# Fitting a minibinder to a DUF1572 domain-containing protein

How does a binder grip a surface that mixes charge with grease? The site on this DUF1572 domain-containing protein is mostly helical, with glutamates and arginines interspersed among leucines, alanines and threonines. Each binder side chain has to suit its own small part of that mixture.

Target sequence: MVSERSNSDLFLSRTSEYLGHTYPERLTTALAVLPEGELWWQPHPGALSVGTILLHLEGNVRQWILSGVGGEPDARERAREFANKHRGEESGERAELLERLRTTIRAATELLASLREDSLQADLGIQGFEVTGLEAIYHVVEHFSWHVGQAVWIAKARAGIDHGIAFYDEDRVNRDRNG

The starting design is a helical minibinder of 94 residues: NEYLKLLLDIHNKMSDHLYEAEEYVEASGGDDDDDEEFLEEAQELLDDFDINLLKWVEKYQAGDDEAAAKLFAKAIGDYLQFMEAYEKFEAKQR

In silico complex, binder last:
Amino acid sequence: MVSERSNSDLFLSRTSEYLGHTYPERLTTALAVLPEGELWWQPHPGALSVGTILLHLEGNVRQWILSGVGGEPDARERAREFANKHRGEESGERAELLERLRTTIRAATELLASLREDSLQADLGIQGFEVTGLEAIYHVVEHFSWHVGQAVWIAKARAGIDHGIAFYDEDRVNRDRNG
Amino acid sequence: NEYLKLLLDIHNKMSDHLYEAEEYVEASGGDDDDDEEFLEEAQELLDDFDINLLKWVEKYQAGDDEAAAKLFAKAIGDYLQFMEAYEKFEAKQR
Repeated sequence: MVSERSNSDLFLSRTSEYLGHTYPERLTTALAVLPEGELWWQPHPGALSVGTILLHLEGNVRQWILSGVGGEPDARERAREFANKHRGEESGERAELLERLRTTIRAATELLASLREDSLQADLGIQGFEVTGLEAIYHVVEHFSWHVGQAVWIAKARAGIDHGIAFYDEDRVNRDRNG
Repeated sequence: NEYLKLLLDIHNKMSDHLYEAEEYVEASGGDDDDDEEFLEEAQELLDDFDINLLKWVEKYQAGDDEAAAKLFAKAIGDYLQFMEAYEKFEAKQR
């Protein structure tokens, strides 16, 4: 029997899996590998640190999903997300930022679970843009994926060649017919 | 660091199992309350494991061996509870 799921249901389900599972998993790995003390490390003043990326991701999800789609008041102070320049890391700080981000993500995925097609088609005003609910959610997924890539890249660069990061089994994904 | 590699391998295994379970529940219609309870429990245990992993890295690198050992044990405890729940979930499918 073929299950008939709408494109809206598939989109929302996959979005929830990325935000609720894939992205936090990869950020946790990056944070575990990033050398201690380097949460706020920047290669130069114009680049992002992993700590800044975490704050920025939290703010983006809160503004676009919880506020834009969900209707919470928009209290984002985006500039503050970038206020932490290259500085020393405090004890427990990376765990605290990860937990903050997860709390925001959990609220977002709970909201996404309540949405239907008409929510995705709704017209919204977010950050000065006129977008549909679908476009807002898609933006969050694209934005999150891009910054996860940056965080992982920074962690690998700082940890060096023996960083230990592996998100899939190379033998499995490279398997050919000859085995 | 062999300890970090082990904890990351466990993290990846827990993540893979949870993803596979989520795919199975979605394909099965998603209406079984026991399956949804498992998914919620498994996610909480993975989240707890990851927090303990990050705290462990901090204490281990600081040379606080007593705190590091305690956090390592907590992370392993989360993993064992996860696997117990996962094995019950998997056995239900057979």

All structures and binding effects here come from computation, and none has been observed experimentally. Each design makes its swaps in the running best and is compared with it. Swaps are always in the binder.

## Helix 1 and the edges of the site

Binder L4, near the start of helix 1, only grazes target A32. What does L4A do?

Prediction: The design ranks lower and has no reliable bound pose. So light a contact hardly explains this, though leucine may also support the binder's own fold.

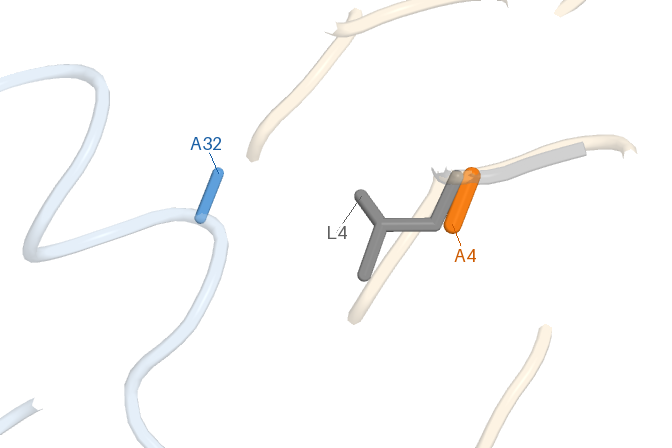
L4A beside target A32, with the old side chain gray, the new one orange and the target's residues blue. Only one of the repeated predictions is pictured each time, with dashes for its possible hydrogen bonds; the text counts only contacts that most of the models share.

Binder S15, in helix 1, rests against target E25. How does S15R fare?

Prediction: It scores below the running best, and its placement becomes uncertain. Arginine could in principle pair with glutamate, but may be too long for this space.

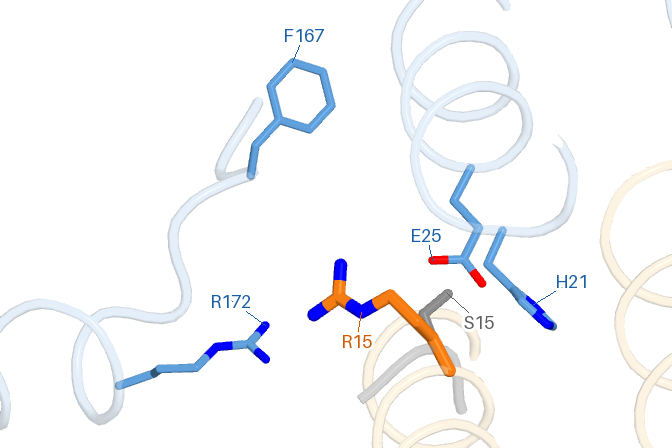
S15R with target H21, E25, F167 and R172.

Binder E23, also in helix 1, makes no lasting contact with the target. Does E23D matter?

Prediction: The ranking is about level. Aspartate keeps the charge and likewise stays clear of the target, so the swap is not kept.

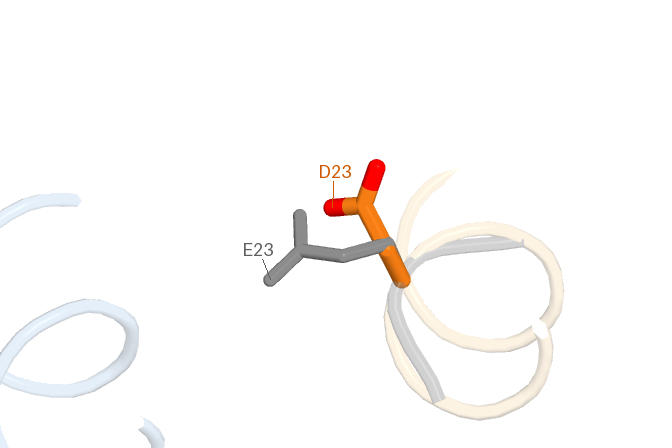
E23D in superimposed binders, with no target residue near enough to draw.

Binder K59, in helix 2, brushes target S91. What follows from K59R?

Prediction: Little changes. Arginine has no steady target contact, suggesting a peripheral position. The starting design remains the running best.

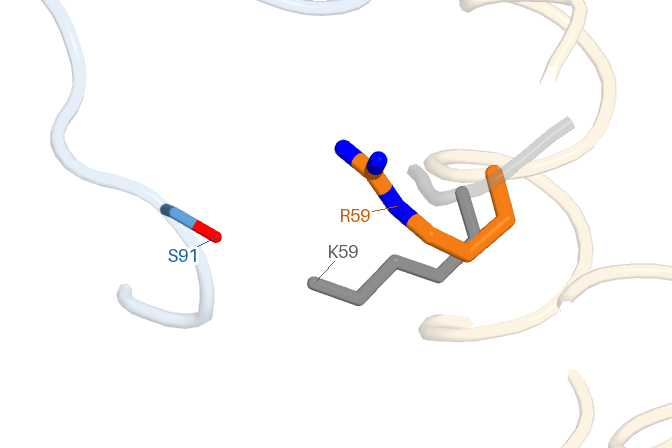
K59R near target S91.

## Around target A32 and E25

Binder L54, in helix 2, nestles among target L31, A32, R94 and L98. With that arginine nearby, what does L54E do?

Prediction: The modelled interaction gets much weaker, and no dependable pose emerges. The patch is largely nonpolar, so burying a carboxylate probably costs more than R94 can repay.

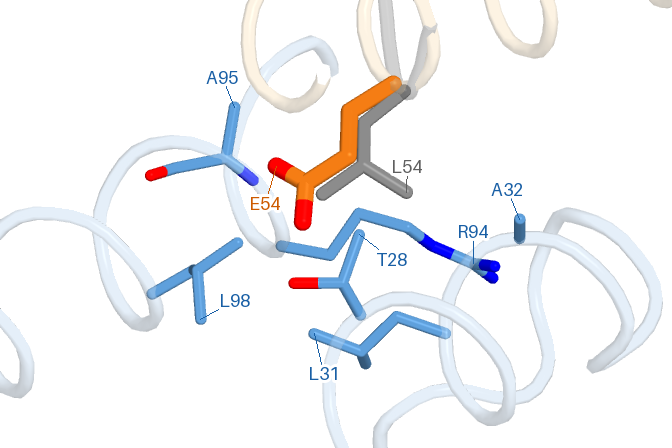
L54E superimposed on the running best, with target T28, L31, A32, R94, A95 and L98.

Binder L8 in helix 1 lies against target T29, while V57 in helix 2 grazes target A32 and E36. How do L8F and V57Y fare together?

Prediction: The pair ranks far lower, without a trustworthy pose. The rings may crowd the interface, but either swap could be responsible.

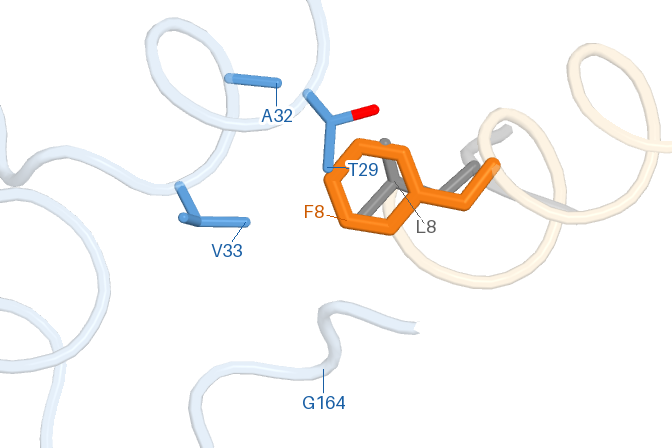
L8F with target T29, A32, V33 and G164.

Binder L54 still sits against target L31, A32, R94 and L98. What about L54K?

Prediction: This swap is expected to hurt badly, and the pose is again unresolved. Since both charges do poorly, the patch seems to need a hydrophobic partner.

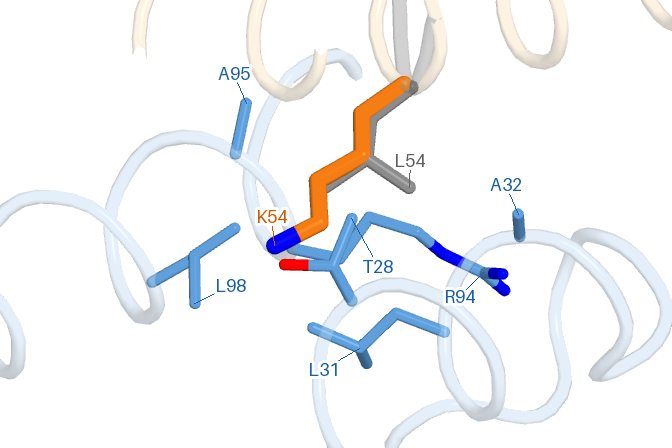
L54K superimposed on the running best, with target T28, L31, A32, R94, A95 and L98.

Binder N12, in helix 1, lightly touches target E25, T29 and A166. What does N12K do?

Prediction: The design scores higher and becomes the running best. Lysine only skims target E25 and F167, but a positive charge near that glutamate plausibly helps.

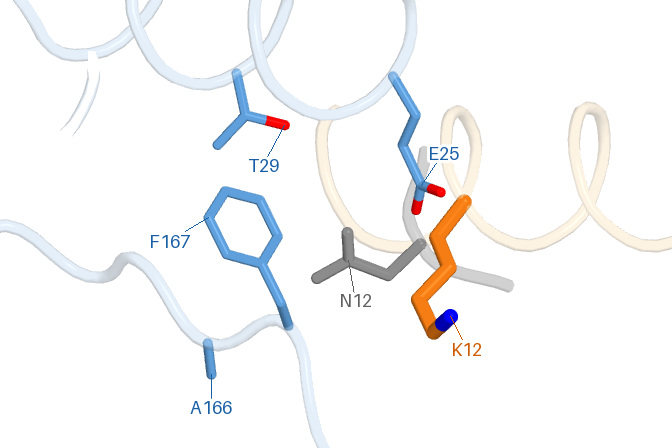
N12K with target E25, T29, A166 and F167.

Binder E22 in helix 1 has no steady target contact, and L53 in helix 2 leans on target A32. What happens with E22F plus L53A?

Prediction: The design falls far below the running best and cannot be placed with confidence. Trimming the leucine may leave a gap over A32, although neither swap is tested alone.

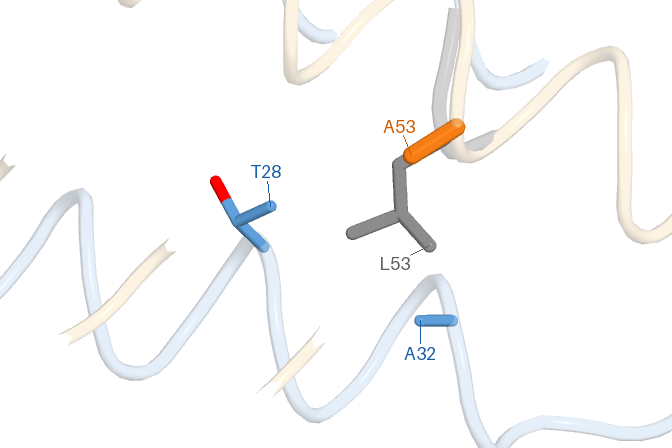
L53A with target T28 and A32.

## The E36 loop and the face of helix 1

Binder Q61, in helix 2, rests on target E36 and hydrogen-bonds to its backbone. What is the effect of Q61M?

Prediction: The two designs score about alike, and Q61 stays. Methionine keeps the packing on E36 without the hydrogen bond, so that bond appears dispensable.

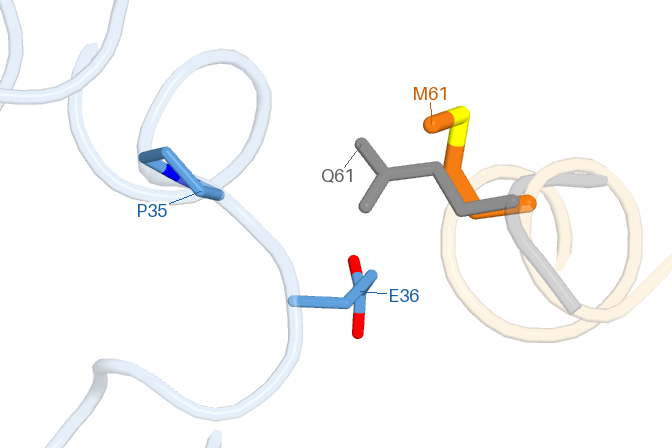
Q61M with target P35 and E36.

Binder E58, in helix 2, lies against target S91 and the like-charged E36, and hydrogen-bonds to S91 and the G92 backbone. How does E58V compare?

Prediction: The modelled interaction gets weaker. Valine still meets E36 but cannot make those hydrogen bonds, which probably outweigh the repulsion. Binder D47 also loses some contact with target R102, and binder I51 shifts from target A95 to E99.

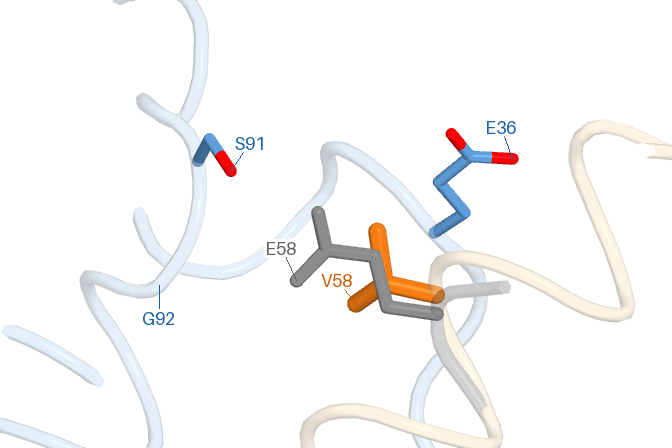
E58V with target E36, S91 and G92.

Binder E22 still has no regular partner on the target. What does E22Y do?

Prediction: It ranks higher and joins N12K in the running best. Tyrosine only grazes target S16, and binder L54 loses contact with target A95, so the contacts do not explain the gain. Shedding a negative charge near an acidic stretch of the target might contribute.

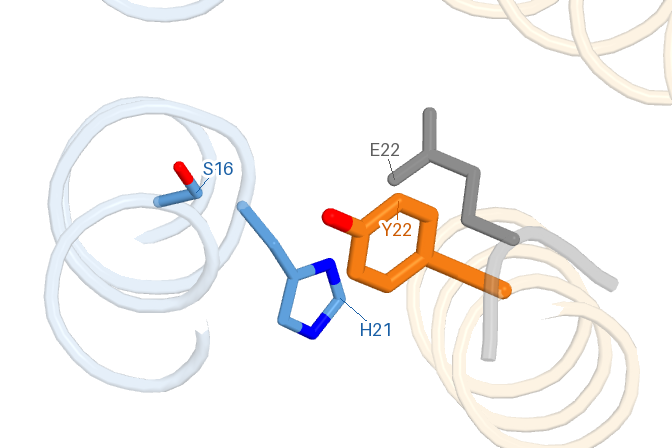
E22Y with target S16 and H21.

Binder L8 covers target T29. How does L8Q fare?

Prediction: It scores below the running best. Glutamine merely brushes target V33, and binder L53 comes away from target A32. New contacts elsewhere, including a salt bridge from binder E20 to target R172, apparently cannot replace the nonpolar packing.

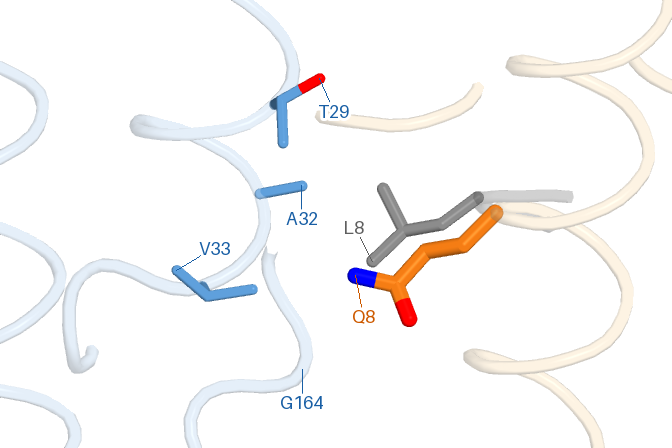
L8Q with target T29, A32, V33 and G164.

In the running best, binder K12 now forms a salt bridge with target E25, and Y22 grazes target S16. What do K12Y and Y22I do together?

Prediction: The pair is expected to hurt. Y12 only skims target E25, T29, A166 and F167, while I22 settles against target H21. The lost salt bridge is a plausible cause, but the swaps cannot be separated.

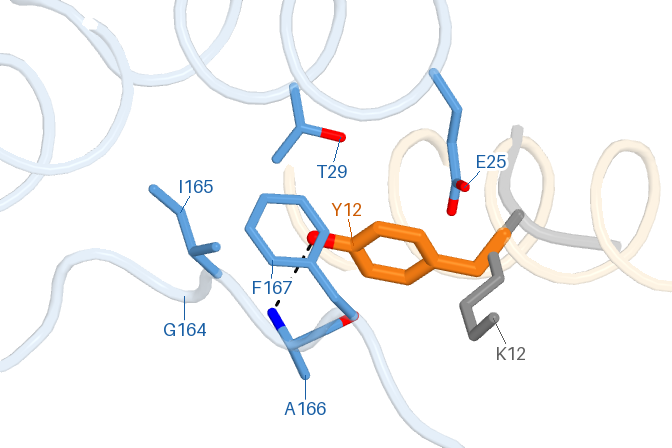
K12Y with target E25, T29, A166 and F167.

## Target T28 and the helix carrying R102

In helix 2, binder D50 touches and hydrogen-bonds to target T28 and forms a salt bridge with target R102. Binder A62 grazes target E36. What follows from D50I with A62K?

Prediction: The modelled interaction gets much stronger, and both swaps enter the running best. I50 packs against T28 and R102, and K62 against E36. Binder L54 regains target A95, Q43 reaches target R106, and D16 hydrogen-bonds to target H21, while binder E26 loses its bonds to target R5 and S13 and binder S15 leaves target E25.

Isoleucine may extend the nonpolar patch around binder L54, while lysine may ease the repulsion between binder E58 and target E36. Neither swap can be credited alone.

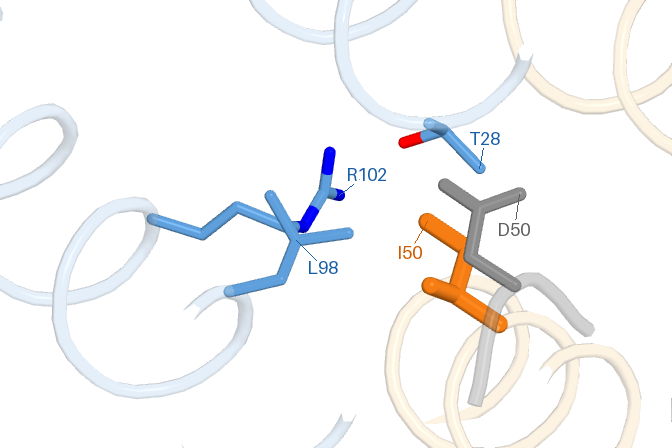
D50I with target T28, L98 and R102.

Binder H11, in helix 1, lies against target E25 and T28. What does H11N change?

Prediction: The ranking hardly moves, so H11 stays. Asparagine touches the same residues more lightly, binder K12 packs onto E25, and binder S15 loses a hydrogen bond to target H21. These shifts may offset one another.

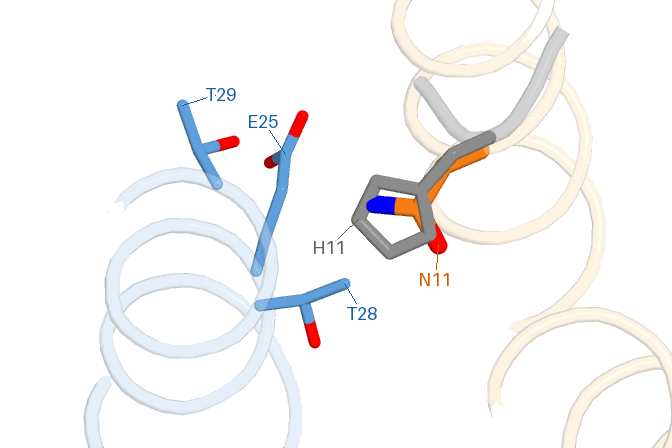
H11N with target E25, T28 and T29.

Binder I51 in helix 2 brushes target A95 and E99, while Q93 in helix 3 has no steady target contact. How do I51T and Q93N fare?

Prediction: The design ranks far lower, with no credible pose. Such faint contacts do not account for this. Threonine might unsettle helix 2 or the nearby packing, but its effect is not isolated.

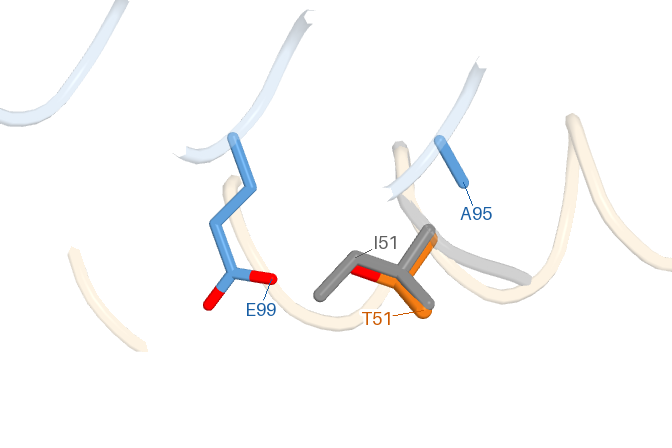
I51T superimposed on the running best, with target A95 and E99.

## The whole interface

The best design carries N12K, E22Y, D50I and A62K. It ranks far above the start, and its interface is predicted with confidence.

Final sequence: NEYLKLLLDIHKKMSDHLYEAYEYVEASGGDDDDDEEFLEEAQELLDDFIINLLKWVEKYQKGDDEAAAKLFAKAIGDYLQFMEAYEKFEAKQR

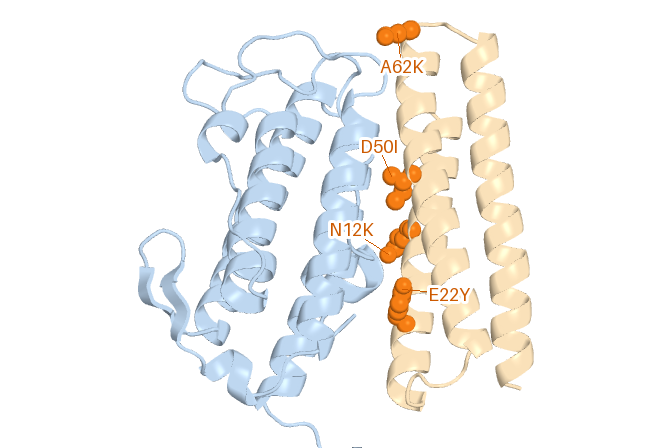
The final complex, with the target pale blue, the binder pale orange and the side chains that differ from the start as orange spheres.

The predictions favor a nonpolar center. Binder L54 covers target L31, A32, R94, A95 and L98, flanked by L53 and V57 on target A32 and by I50 on target T28 and R102. Binder L8 on target T29 is also favored over a polar glutamine.

Around that center, they favor polar partners: binder K12 for target E25, and binder E58 for hydrogen bonds to target S91 and G92. Binder K62 beside target E36 is supported only together with I50, and tyrosine is preferred at binder position 22 for unclear reasons. Binder D47 pairs with target R102 and R106, and Y19 rests on target E17 and H21, though neither is varied. Binder positions 11, 23, 59 and 61 tolerate the swaps tried.

Above all, the predictions argue against either charge at binder position 54. They also disfavor arginine at 15, valine at 58 and alanine at 4. The paired swaps suggest caution, with less certainty, about aromatic rings at 8 and 57 and about trimming L53 or I51.